Mutations in a minibinder against a dinitrogenase iron-molybdenum cofactor biosynthesis protein

The target was the dinitrogenase iron-molybdenum cofactor biosynthesis protein from Desulfurobacteriaceae.

Target sequence: MKVAVPILDTEVQGKKLVNAHFGKSNYFAIVDIATEKLEVVKNPGLHLERGRGMLIADMFSEKNVKAVLVKEMGPGSFDKIRNILGIKVYLIPPQVKFLDDAIKKFKKGELEELLEPNEDRH

Starting sequence of the 90-residue minibinder: NVDLSKVIQVVPGDINLIKAGARVVLEVAKEVRAKGLSSYESKEPTKVKATDSKGKDVEIEVYVQKMNPNEFVGVIVVDGEVEAIFDVLV

A model of the two together, with the target as the first chain:
């Protein structure tokens, strides 16, 4: 099972940080939950000011992503990812800073599923 | 001084350390705009001495990345730990 997480460009102590921004994120980490292998993928939608969610969702589908972990997701991206492609979206708590900690919480079933977008449309 | 209405905390932290970090972010943003760079990320942190809201002198490390033309992200590290993550609107 593969999980996608938006990540910052910056690492601290060699550890990747969760990006609070989804559609604007330069990179996504794609993690295979069984093997914990990591692939870093450049956001295919960065050239767009609007409509990034379609390109991101297509890339997630192509890479067999089944869940996305985010601090926030806007309505356009949520529609494409959750409602159209059936990729589940989970909420990362504000205090969780590192990618590894977000993945650990997901594996333990500790993340709440996001059922509606939680970022204003722009 | 830093206009805090332009600073959005993602990972909350000490407000005085965030003010110091935001000043670094703004200095970087000015340079990025002047050079016309389409992307930016710190390869090395900027080290700054600051006084936290409790009056303790602290050395902070500030990492800066460009998110888009009008928005930069700052990460503040103190003693190897993430103190704060914030956006600066420019």
């Amino acid at each position: 099972m593969k999980v996608a997480v938006p990540i910052l460009d910056t690492e601290v102590q060699g550890k990747k940080l969760v990006n609070a921004h989804f559609g604007k994120s330069n990179y996504f980490a794609i993690v295979d939950i069984a093997t914990e292998k990591l692939e870093v993928v450049k956001n295919p939608g960065l050239h767009l000011e609007r409509g990034r969610g379609m390109l991101i969702a297509d890339m997630f589908s192509e890479k067999n992503v089944k869940a996305v972990l985010v601090k926030e997701m806007g309505p356009g991206s949520f529609d494409k990812i959750r409602n159209i492609l059936g990729i589940k979206v989970y909420l990362i708590p504000p205090q969780v800073k590192f990618l590894d900690d977000a993945i650990k919480k997901f594996k333990k079933g500790e993340l709440e599923e996001l059922l509606e977008p939680n970022e204003d449309r722009h | 001084n830093v206009d805090l209405s332009k600073v959005i905390q993602v990972v909350p932290g000490d407000i005085n350390l965030i003010k110091a970090g935001a000043r670094v972010v703004l200095e970087v943003a000015k340079e990025v705009r002047a050079k016309g760079l389409s992307s930016y990320e710190s390869k090395e942190p900027t080290k700054v001495k600051a006084t936290d809201s409790k009056g303790k002198d602290v050395e902070i490390e500030v990492y800066v990345q460009k998110m888009n033309p009008n928005e930069f992200v700052g990460v503040i590290v103190v003693d190897g730990e993430v103190e704060a993550i914030f956006d600066v609107l420019v």

All structures and outcomes described here were predicted by computer, and none was measured.

The first mutation to the starting design was Met67 to Trp, on the binder's third strand, where the methionine lay against the target's His21 and Lys24. Under this mutation, predicted affinity went down sharply. The variant could not be placed reliably on the target, so its contacts were unknown. A rigid double ring may have been too large for a site that suited a slender, flexible chain. The starting sequence remained the working design.

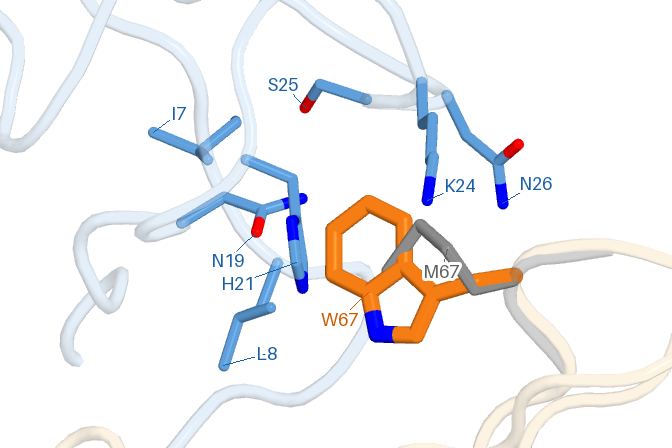
Met67 to Trp, laid onto the earlier pose, with the old side chain in gray, the new one in orange and target residues including His21 and Lys24 in blue. In every panel, a dashed line is a polar contact in that particular model; the text counts only contacts that most of the models share.

Next came Gln65 to Glu, on the same strand. The glutamine rested against the target's Asp9 and hydrogen bonded to both its side chain and its backbone. Introduced into the binder, glutamate gave a greatly improved predicted affinity, and it joined the working design. Glu65 kept a bond to the Asp9 backbone, gave up the one to the side chain, bonded to the target's Asn26 and touched its Leu8. The binder's Ile85 also gained contact with target Leu17. An acid beside an aspartate might seem unpromising, but a carboxylate is a strong hydrogen bond acceptor, and pairing it with backbone and asparagine donors probably outweighed any repulsion.

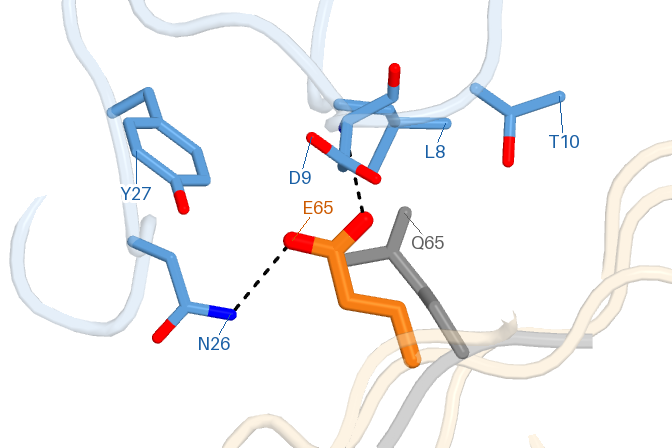
Gln65 to Glu, with the target's Leu8, Asp9 and Asn26.

The following design changed Glu65 to Lys, reversing the charge that faced the target's Asp9 backbone and Asn26. This was expected to weaken binding severely, and Glu65 stayed. No dependable arrangement of the complex emerged. Lysine's side chain donates hydrogen bonds and cannot accept them, which suggested that an acceptor mattered more here than a charge opposite to that of Asp9.

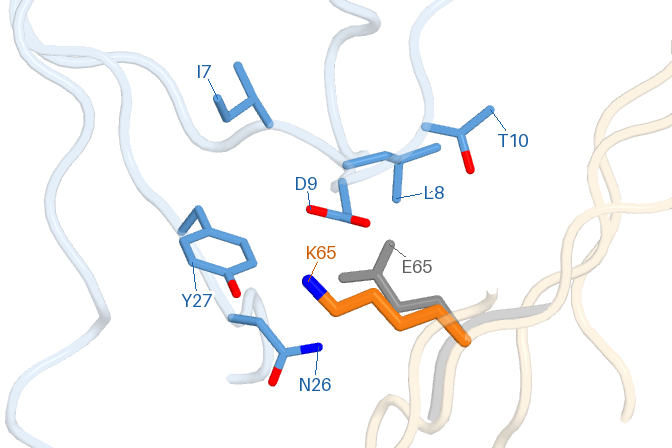
Glu65 to Lys, laid onto the earlier pose beside the target's Leu8, Asp9 and Asn26.

Met67 to Tyr returned to the binder position that lay against the target's His21 and Lys24. The variant was predicted to bind far worse than the working design and was set aside. Tyr67 touched His21 and hydrogen bonded to target Asn19, but lost contact with Lys24. Nearby, the binder's Glu65 traded its bond to target Asn26 for bonds to Thr10 and sat close to the like charge of Asp9. The ring may therefore have cost most by disturbing a neighbor.

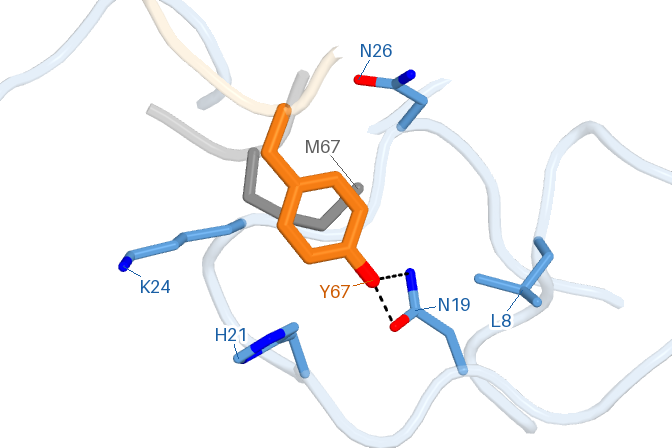
Met67 to Tyr, with the target's Asn19, His21 and Lys24.

Met67 to His put a smaller ring at the same spot by the target's His21 and Lys24. With it applied, modelled binding was greatly reduced, and methionine was retained. His67 only grazed the target's Leu8, Asn19 and Asn26. The binder's Glu65 again left Asn26 for Thr10, close to the charge of Asp9, and its Ile85 lost target Leu17. Rings of three sizes had now fared poorly, pointing to methionine's flexible shape as the useful property.

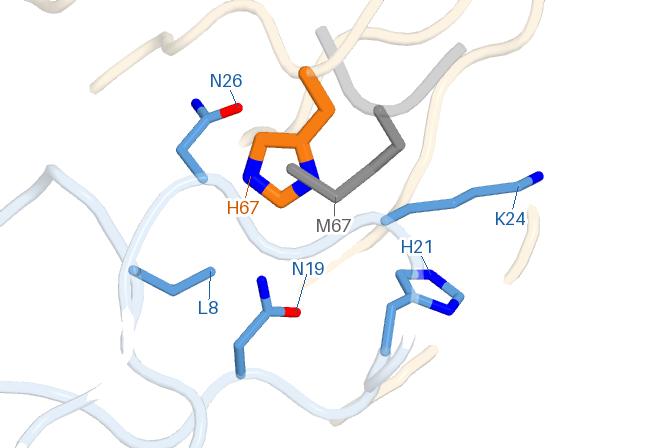
Met67 to His, with the target's Leu8, Asn19, His21, Lys24 and Asn26.

Glu65 to Phe placed a nonpolar ring where the binder had bonded to the target's Asp9 backbone and Asn26. Compared with the working design, its computed binding was judged far worse, and it was dropped. The binder adopted a different pose, with Phe65 against the target's Leu8, Thr10, Val12 and Leu17. That largely hydrophobic contact apparently could not replace hydrogen bonds that helped set the binder's orientation.

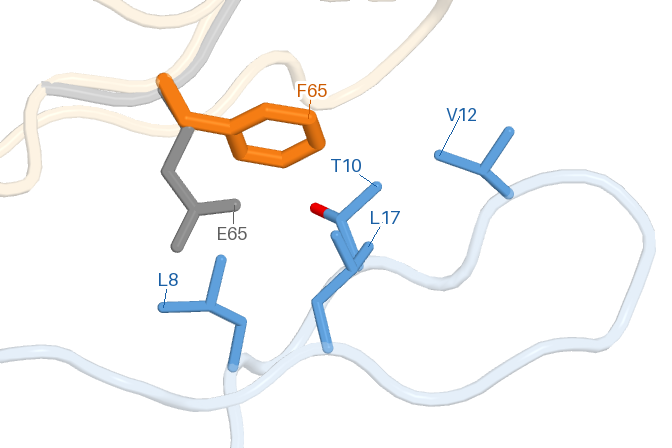
Glu65 to Phe, with the old binder laid onto the new pose near the target's Leu8, Thr10, Val12 and Leu17.

Ile8 to Arg altered a residue on the binder's first strand that had no consistent contact with the target. Under this mutation, predicted affinity went up, and Arg8 was carried forward. It formed a salt bridge with the target's Glu72, although the binder's Glu71 lost its hydrogen bond to target His21. The long, positively charged side chain probably helped by reaching a partner that isoleucine could not use.

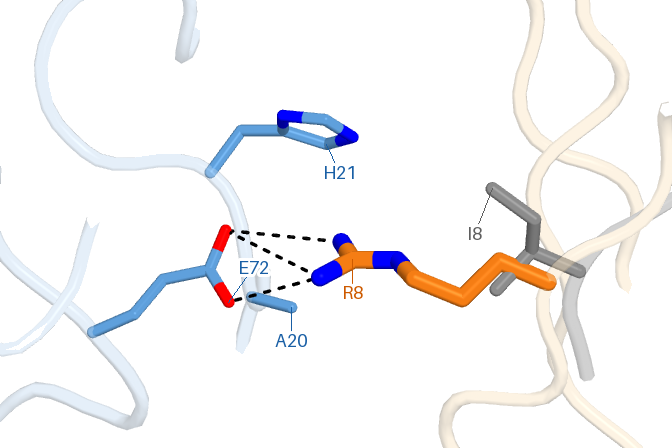
Ile8 to Arg, with the target's Ala20, His21 and Glu72.

The next mutation was Glu65 to His. At this stage the glutamate touched the target's Leu8 and Asp9 and still bonded to the Asp9 backbone and Asn26. Introduced into the binder, histidine gave a badly compromised predicted affinity and was not kept. The complex had no trustworthy pose. Histidine can accept a hydrogen bond, but its mostly neutral ring likely could not reproduce the charge and geometry of a carboxylate.

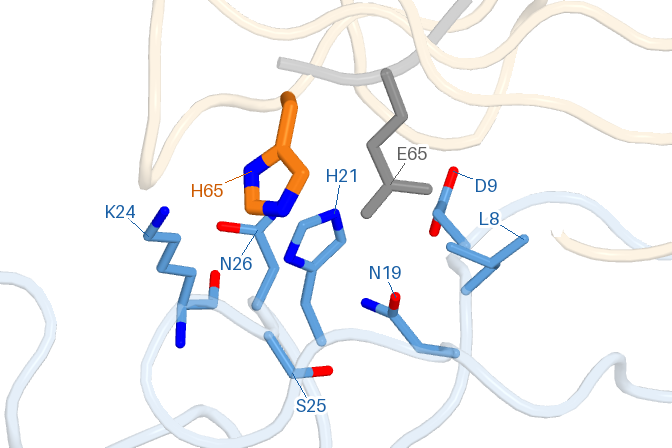
Glu65 to His, laid onto the earlier pose beside the target's Leu8, Asp9 and Asn26.

Val82 to Glu changed the binder's fifth strand, where valine nestled against the target's Val12, Lys97 and Phe98. The mutation was expected to weaken binding greatly, so Val82 remained. With the variant's placement uncertain, no new contacts could be read. Despite the nearby lysine, the site was largely nonpolar, and stripping water from a carboxylate to fit it there was probably costly.

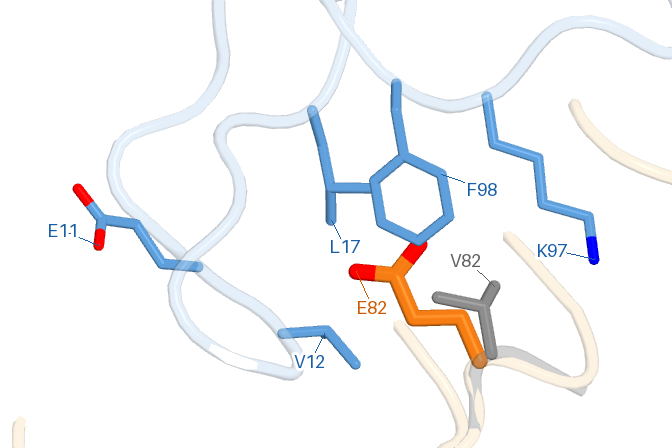
Val82 to Glu, laid onto the earlier pose beside the target's Val12, Lys97 and Phe98.

On the same strand, Ile85 to Phe enlarged a side chain that touched the target's Leu17. This variant was predicted to bind much worse, and isoleucine stayed. Phe85 lay against the target's Leu8 and Asn19 instead. The binder's Tyr63 and Glu65 gained contacts, but its Val11 lost target Lys97, and its Met67 and Asn68 lost target Lys24. Such scattered changes suggested that the larger ring altered how the whole sheet sat.

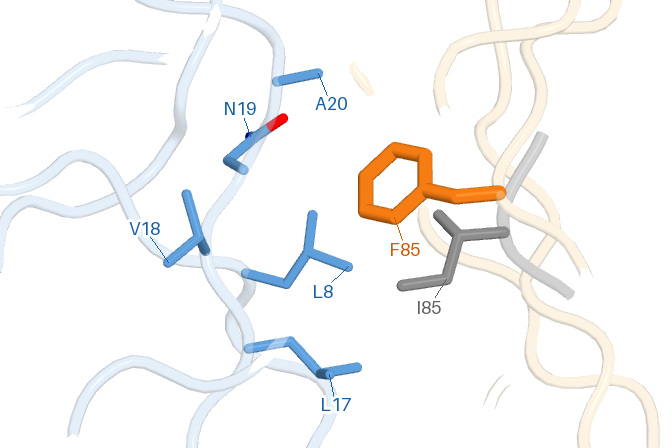
Ile85 to Phe, with the target's Leu8, Leu17 and Asn19.

Val10 to Gln, on the binder's first strand, replaced a side chain that rested on the target's Ala20. With it applied, modelled binding was enhanced, and Gln10 entered the working design. It kept the contact with Ala20 and added a hydrogen bond to that residue's backbone, a plausible source of the gain. Elsewhere, the binder's Glu71 exchanged packing against target His21 for a hydrogen bond, its Ile85 regained target Leu8, and its Asn68 lost target Lys24.

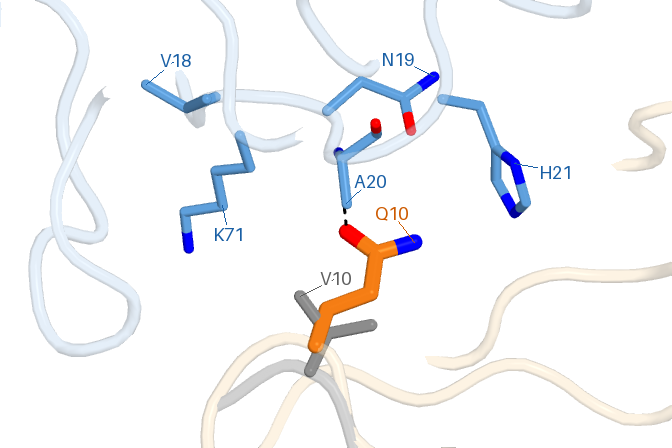
Val10 to Gln, with the target's Asn19, Ala20 and His21.

One residue along, Val11 to Trp changed a binder position that touched the target's Lys97. Set against the working design, its computed binding was judged worse, and valine was kept. Trp11 still touched Lys97, and the binder's Val75 gained contact with target Thr10. The extra bulk found no new partner, but the contacts did not explain the decline.

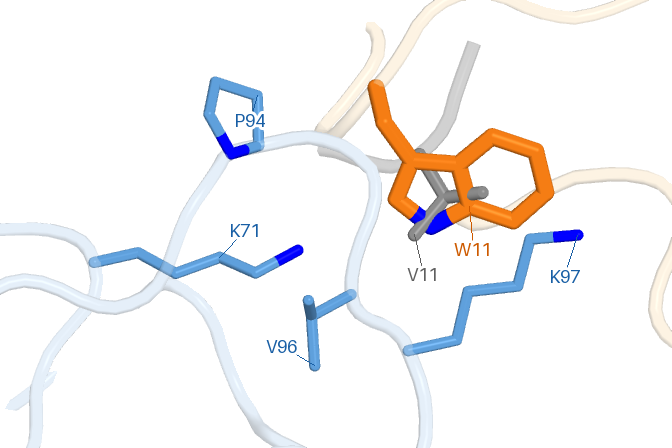
Val11 to Trp, with the target's Pro94, Val96 and Lys97.

Arg8 to Phe exchanged the binder residue paired with the target's Glu72 for an uncharged ring. Under this mutation, predicted affinity went down, and Arg8 stayed. Phe8 made no lasting contact with the target. The binder's Glu41 also lost its hold on target Tyr27, while its Glu65 gained bonds to target Thr10. Since neither isoleucine nor phenylalanine engaged the target from here, the salt bridge was the likely basis of arginine's advantage.

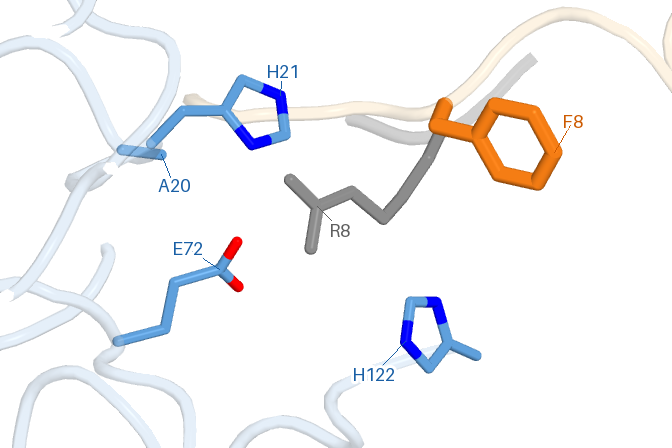
Arg8 to Phe, with the target's His21, Glu72 and His122.

Glu71 to His altered the binder's fourth strand, where glutamate hydrogen bonded to the target's His21 and formed a salt bridge with its Lys24. Introduced into the binder, histidine left predicted affinity roughly conserved, and the working design did not change. His71 lay against His21 and hydrogen bonded to Lys24, while the binder's Met67 lost His21 and its Val75 gained target Thr10. The exchanges seemed to balance, implying that this salt bridge was replaceable.

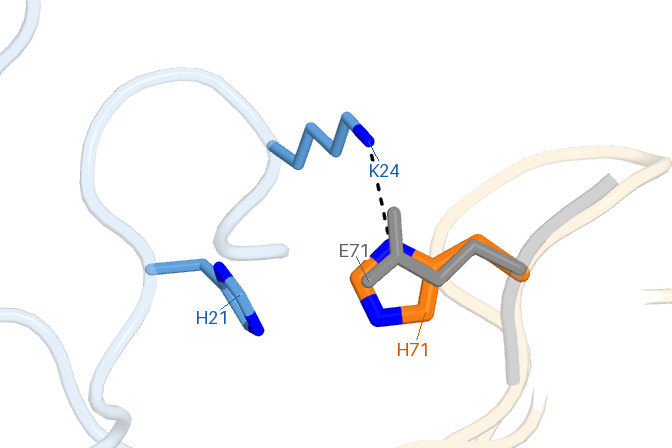
Glu71 to His, with the target's His21 and Lys24.

Tyr63 to Asn shortened a side chain on the binder's third strand that leaned on the target's Thr10. It was expected to leave binding about as it was, and Tyr63 was retained. Asn63 still touched Thr10, as the binder's Val75 now did too, so the aromatic ring appeared unnecessary for covering that residue.

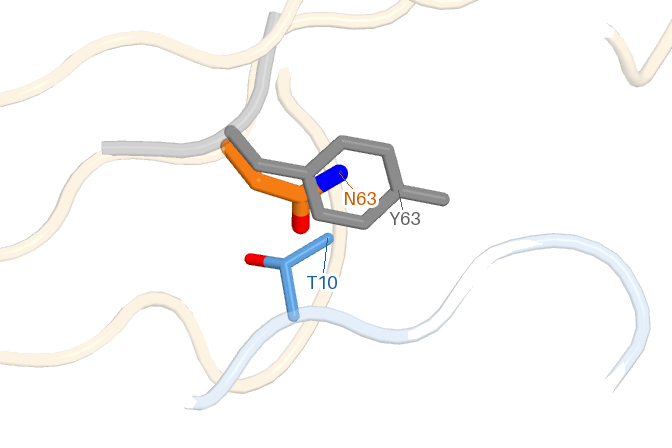
Tyr63 to Asn, with the target's Thr10.

Glu71 to Leu put a nonpolar side chain where the binder had made polar bonds to the target's His21 and Lys24. The variant was predicted to bind better and became the working design. Leu71 fitted against both residues. Covering the histidine ring and the hydrocarbon part of the lysine may have been worth more than the polar bonds of glutamate or histidine, which had to compete with water.

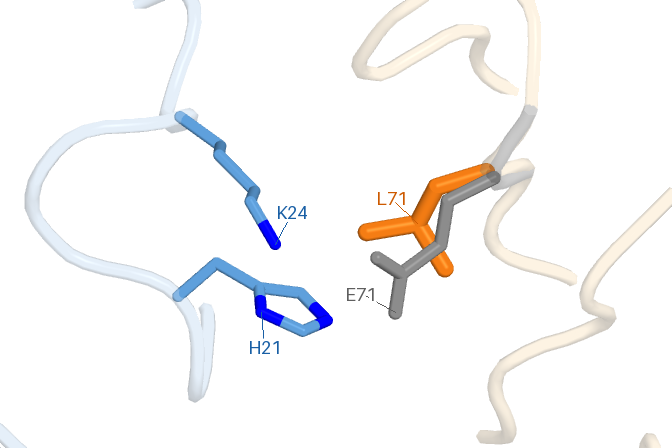
Glu71 to Leu, with the target's His21 and Lys24.

The best design overall carried Ile8 to Arg, Val10 to Gln, Gln65 to Glu and Glu71 to Leu. It was predicted to bind far better than the start, and its interface was modelled with confidence.

Final sequence: NVDLSKVRQQVPGDINLIKAGARVVLEVAKEVRAKGLSSYESKEPTKVKATDSKGKDVEIEVYVEKMNPNLFVGVIVVDGEVEAIFDVLV

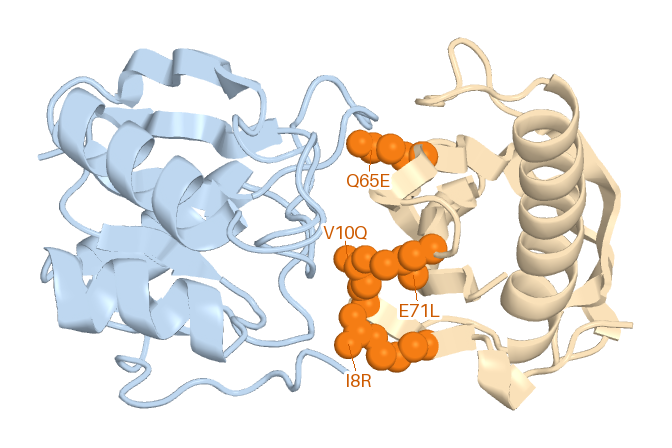
The whole final complex, with the target in pale blue, the binder in pale orange and the side chains that differ from the start as orange spheres.

Taken together, the predictions favored a binder that laid its strands across the target's loops and placed a few polar groups precisely. At binder position 65 they strongly preferred glutamate, bonded to the target's Asp9 backbone and Asn26, over glutamine, lysine, histidine or phenylalanine. They also favored arginine at binder position 8, paired with target Glu72, and glutamine at position 10, reaching the backbone of target Ala20.

Around these bonds, the predictions favored nonpolar side chains without rings. The binder's Met67 and Leu71 covered target His21 and Lys24, its Val82 met target Val12, Lys97 and Phe98, and its Ile85 met target Leu8 and Leu17. Binder valines 73, 75 and 77 added hydrophobic contact and binder Asp87 bonded to target His21, though none of these was varied, while position 63 tolerated asparagine. The changes to avoid in the binder, by these predictions, were rings at 67, phenylalanine at 85 and an acid at 82, along with the less costly tryptophan at 11 and phenylalanine at 8.